Biochemist: The target is an SCP2 domain-containing protein from Actinomycetota: MRFLSDEFVSKWGAGDRPALGKGSGLVVIKIDGGPDEKISLTLEFAKGLIVSAYLGSGRGRDLELKIPYELAVELFLRRADPAAEYMKGRLKMSGDMALWLDLLPAWRKLITDGGESKLAGDTTF

The starting minibinder is: MRIVEKKLKRIKNGAKKLLKNLEEYTLDDIMYLAGVIAKAGKEIVEKTSRGRIKEGFKEIVKKIEEALKIEDGEEKKKALIEIIKEAVEVIES

Predicted complex (target, then binder):
């Protein structure tokens, strides 16, 4: 299945997603430069768990990220640190600093301890 | 006015989160928060009519900009942490 397709997001939305800290809120991720040019992905967190994932921009976002497609791939493959990418300027963010700070240590733990996503082997880029 | 109070609340909440869990965060995370505080602080200084907040954040912004130039990572980290604490004190006092 193709990365960020409806099928991908549906399976990822219904599948085994990693726990990411303990924050709650709605995160919209705007991704550009890929096969579909510009897409938006919405993730809803409840106590660190992604409880909803869908294409499109959710209303009432707490945190917004803007990233190029290549960085979205690197993040999915657990090969990039969002904080480092923000400092480099590849990742742009606005919104709830506390939610962002809840996600960062958990993401680093995911990179070091979490292995690959279960979807990685079935995903084309 | 409401914009300034929203920014102050976001700074306070983010700063307290980081300060309560310092061992969880890297120098990059601390520099991120400091950078956001400095950017928001410049806007707060421009827009606020509250003299104490205005003068407090003028100093906070200046200190952050100076601390980000420190070459030694541990020295930079310690300096930024103290400035982040000062920002919370300015907001809460």

Structural biologist: Every structure and outcome here is a computed prediction, not a measurement.

Biochemist: The first design combines R10H and D28E, where Arg10 touches target Gly95 and Asp28 touches target Met87. What is the expected effect on binding?

Structural biologist: It is expected to diminish. His10 keeps the Gly95 contact, but Glu28 leaves Met87 and lies near target Asp81, so repulsion may contribute. The starting sequence remains the template, our best design so far.

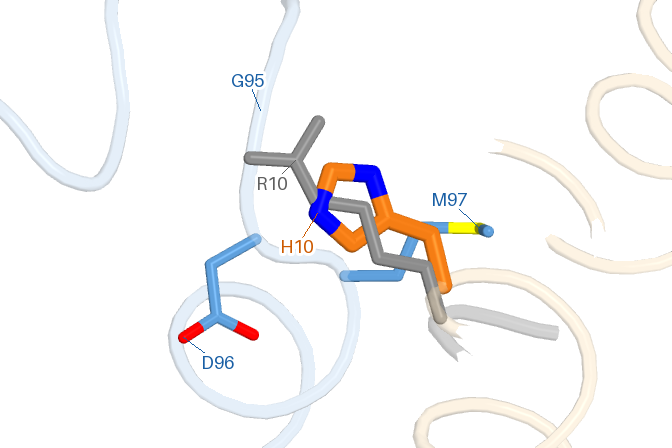
R10H near target Gly95, Asp96 and Met97, with the old side chain gray, the new one orange and target residues blue. Dashes in these pictures mark polar contacts in a single prediction; the description keeps to bonds found in a majority of the models.

Biochemist: D29W replaces the aspartate that forms a salt bridge with target Arg108. Is this a better binder than the template?

Structural biologist: No, it is predicted to be far poorer, with no reliable placement on the target. Tryptophan cannot form the salt bridge, and may also be too bulky.

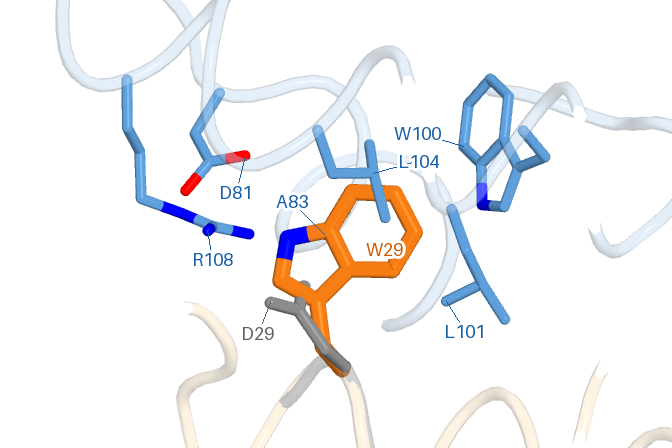
D29W with target Asp81, Leu104 and Arg108.

Biochemist: Met31 rests on target Met87, and Tyr32 on target Tyr86, Met93, Trp100 and Leu101. How does M31V with Y32V stack up?

Structural biologist: Ahead in the predictions, so it becomes the template. Both valines touch Met87, Val32 keeps Tyr86, and binder Asp29 gains target Leu104. Smaller side chains may let the second helix settle better, though neither substitution is tested alone.

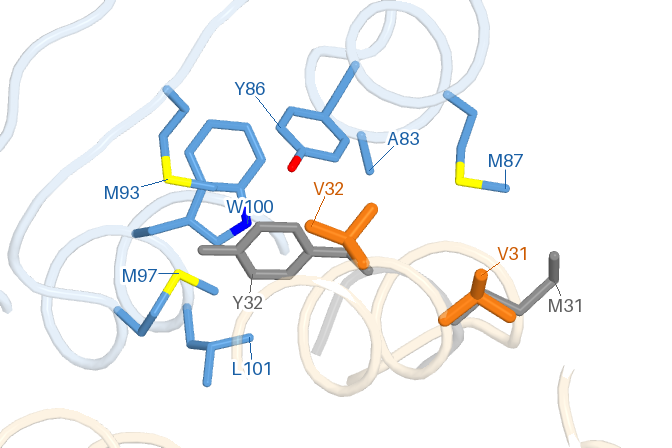
M31V and Y32V with target Tyr86, Met87, Met93 and Trp100.

Biochemist: Next come Y25V and V32M. Tyr25, in the binder's loop, lies against target Leu101 and Pro105 and hydrogen-bonds to the Leu101 backbone. Val32 touches target Tyr86 and Met87. Tighter or looser?

Structural biologist: Much looser, by prediction, and the binding position becomes uncertain. Val25 cannot make that side-chain hydrogen bond, a plausible cause, but Met32 could contribute too.

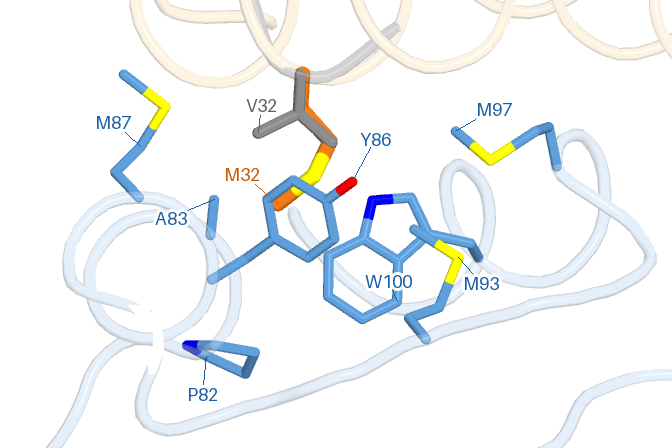
V32M with target Ala83, Tyr86 and Met87.

Biochemist: Leu33 sits against target Met97. Does L33K strengthen or weaken binding?

Structural biologist: It is predicted to weaken it greatly, leaving no dependable arrangement. Burying a charge against methionine is probably costly.

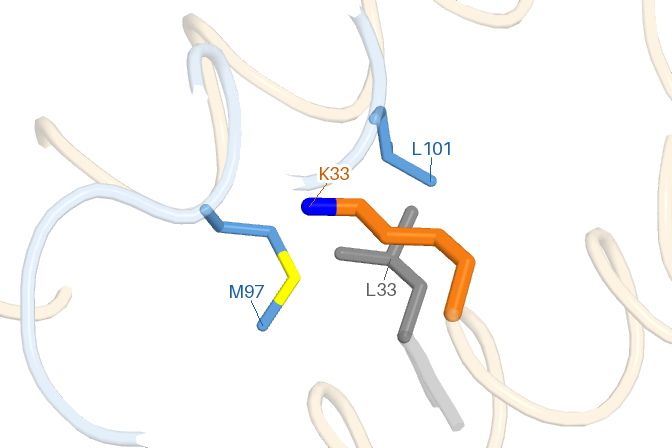
L33K with target Met97 and Leu101.

Biochemist: What should we expect from D29W with V32L? Asp29 contacts target Leu104 and Arg108, and Val32 target Tyr86 and Met87.

Structural biologist: Sharply diminished binding is expected, with no clear docking position. D29W was damaging alone on the earlier template, so this says little about Leu32.

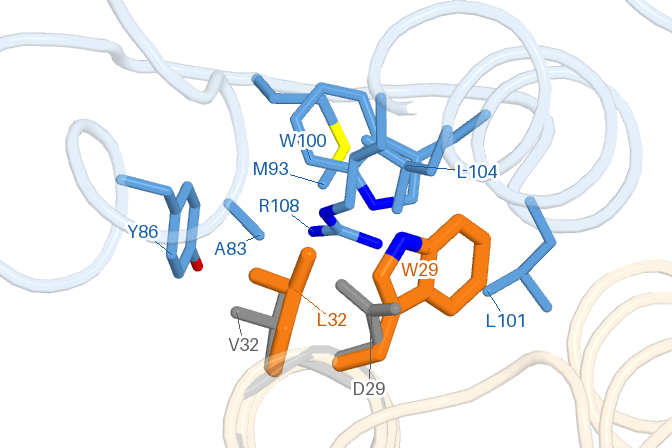
V32L and D29W with target Tyr86, Leu104 and Arg108.

Biochemist: L18A and Y25W change two residues touching target Leu101, including the tyrosine bonded to its backbone. Is that a better binder?

Structural biologist: No, a much poorer one in the modelling, with no trustworthy contacts to inspect. Alanine may leave a gap and tryptophan may misfit the tyrosine's site, but their effects cannot be separated.

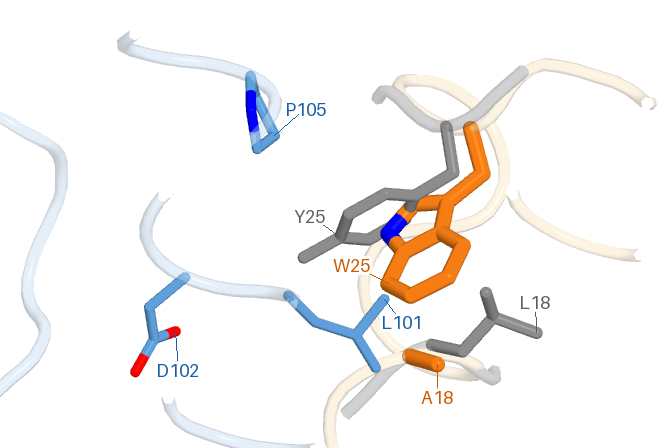
Y25W and L18A with target Leu101, Asp102 and Pro105.

Biochemist: D29E lengthens the acid that touches target Leu104 and pairs with Arg108. How does it compare with the template?

Structural biologist: It is predicted to come out ahead, and is carried forward. Glu29 keeps both interactions and adds packing against target Pro105 and Arg108. Binder Glu24 gains a backbone hydrogen bond to Arg108, and binder Leu33 reaches target Leu101. The extra methylene probably lets the charges pair with a snugger fit.

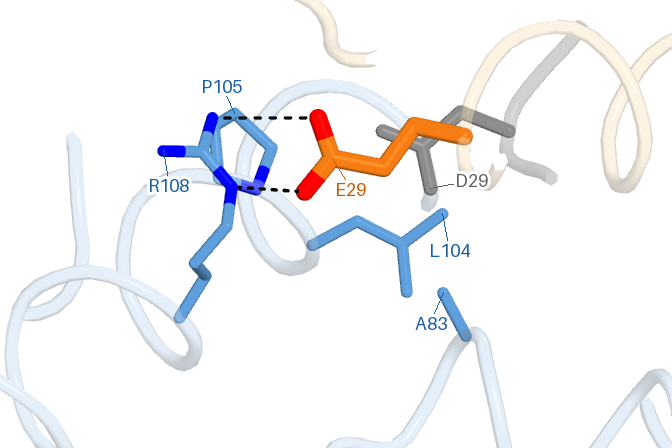
D29E with target Leu104, Pro105 and Arg108.

Biochemist: Y25F removes just the hydroxyl from the tyrosine on target Leu101 and Pro105. Is binding tighter or looser?

Structural biologist: Far looser in the prediction, without a well-defined complex. Since the ring remains, this points to the hydroxyl's bond with the Leu101 backbone as an anchor.

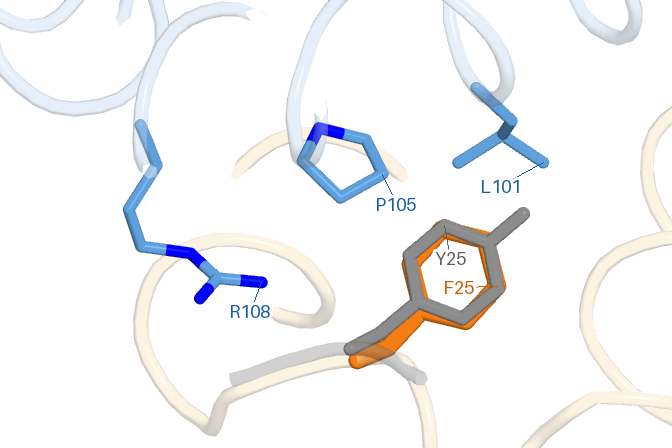
Y25F with target Leu101, Pro105 and Arg108.

Biochemist: Y25I replaces that same partner of Leu101 and Pro105, while V31H changes a contact with target Met87. Do they strengthen or weaken binding?

Structural biologist: They are predicted to weaken it substantially. His31 still touches Met87, but Ile25 retains only Pro105. Losing both the packing and the hydrogen bond at Leu101 is the likelier cause, although histidine may contribute.

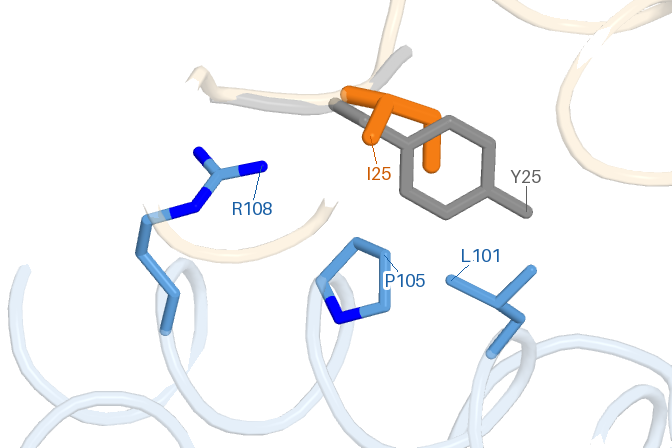
Y25I with target Leu101, Pro105 and Arg108.

Biochemist: Gly35 grazes target Tyr86, and Val36 meets target Tyr86, Met93 and Met97. What is the expected effect of G35N with V36L?

Structural biologist: They are expected to enhance binding, and both join the template. Their partners stay the same, while binder Lys17 loses target Leu101 and binder Val32 loses target Trp100. Leucine may fill the hydrophobic patch more fully, but the contacts don't explain the gain or assign it to either substitution.

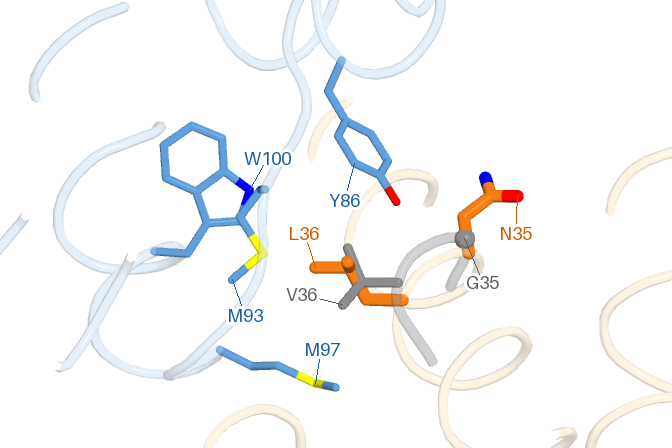
V36L and G35N with target Tyr86, Met93 and Met97.

Biochemist: Thr26, in the loop, leans on target Arg108. Does T26D make a better binder?

Structural biologist: No, the two are predicted to be on par, so Thr26 stays. Asp26 keeps the contact and adds a salt bridge, and binder Glu29 no longer lies near target Asp81. Arg108 already pairs with Glu29, so perhaps another acid adds little.

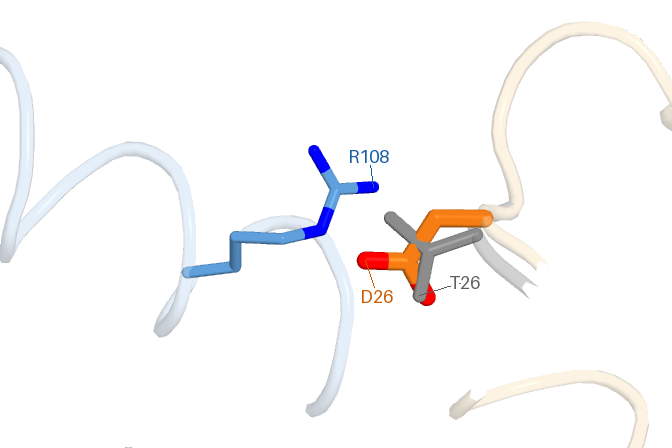
T26D with target Arg108.

Biochemist: Ile11, in the first helix, packs against target Met97, which Ile37 only brushes. Where does I11P with I37R stand against the template?

Structural biologist: Far behind in predicted binding, with no settled placement. Proline may disrupt the helix, and arginine brings charge to a hydrophobic area. Either could be responsible.

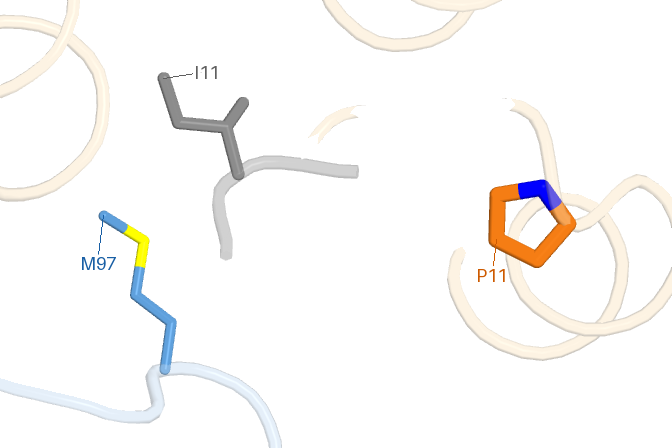
I11P with target Met97.

Biochemist: Val32 now touches target Ala83, Tyr86 and Leu104, and Leu36 target Tyr86, Met93 and Met97. Is V32S with L36P tighter or looser?

Structural biologist: Looser, as modelled. Ser32 keeps Tyr86 and hydrogen-bonds to target Trp100, but loses Ala83 and Leu104, while Pro36 loses Met97. Among other shifts, binder Lys17 gains target Leu101 as binder Leu18 loses it. Reduced hydrophobic packing and a proline within the helix probably outweigh the new bonds.

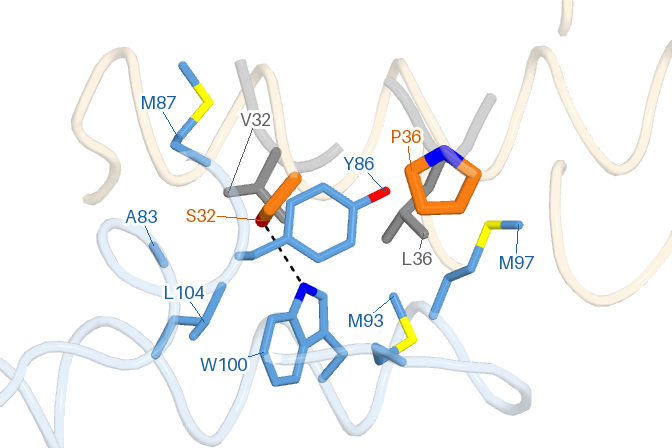
V32S and L36P with target Tyr86, Met97, Trp100 and Leu104.

Biochemist: Met1 has no consistent target contact, and Asp28 lies on target Met87. Does M1S with D28V strengthen or weaken binding?

Structural biologist: It is predicted to strengthen it, making this the template. Ser1 still has no stable contact, while Val28 packs against target Ala83. A nonpolar side chain plausibly suits this spot near target Asp81 better than an acid, though D28V is not tested alone.

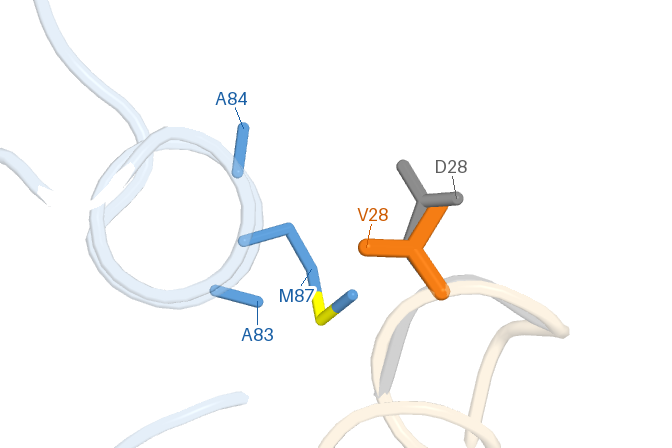
D28V with target Ala83, Ala84 and Met87.

Biochemist: I37F enlarges the isoleucine that skims target Met97. What effect is expected?

Structural biologist: Greatly diminished predicted binding. Phe37 packs against Met97, but binder Ile11 loses that contact. Binder Arg10 shifts from target Gly95 to Asp96, and binder Lys17 trades packing on target Asp102 for a hydrogen bond to the Ala98 backbone. The ring may be nudging the first helix out of place.

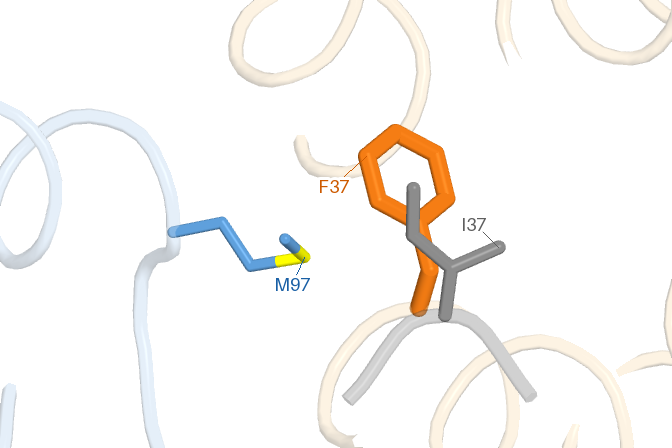
I37F with target Met97.

Biochemist: Which design is best overall?

Structural biologist: The one carrying M1S, D28V, D29E, M31V, Y32V, G35N and V36L, predicted to bind far better than the start, with a confidently modelled interface: SRIVEKKLKRIKNGAKKLLKNLEEYTLVEIVVLANLIAKAGKEIVEKTSRGRIKEGFKEIVKKIEEALKIEDGEEKKKALIEIIKEAVEVIES

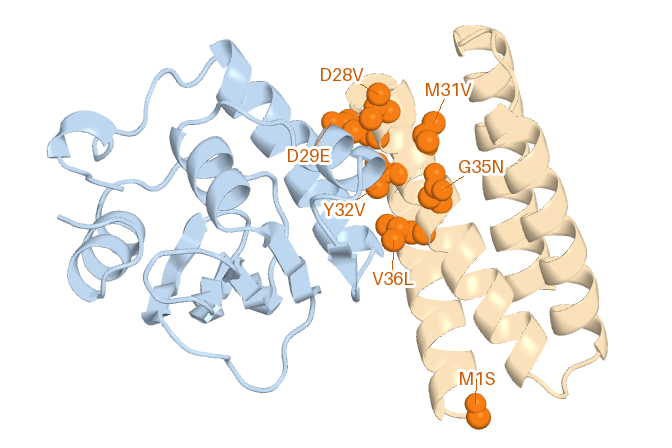
The final complex, with the target pale blue, the binder pale orange and side chains that differ from the start as orange spheres.

Biochemist: What does this target want from a binder?

Structural biologist: The predictions favor two polar anchors on the binder: Tyr25, bonded to the backbone of target Leu101, and an acid at 29, preferably glutamate, paired with target Arg108.

Around these they favor aliphatic side chains of modest size. Valines at 28, 31 and 32 cover target Ala83, Tyr86 and Met87, and Leu36 meets target Tyr86, Met93 and Met97, though each of these arrives in a paired substitution. Binder Ile11, Leu18 and Leu33 cover target Met97 and Leu101, beside a salt bridge from binder Lys17 to target Asp102.

They disfavor replacing Tyr25, or placing tryptophan at 29, lysine at 33 or phenylalanine at 37. Helical prolines and glutamate at 28 also look unfavorable, on less direct evidence, and another salt bridge to Arg108 brings no predicted gain.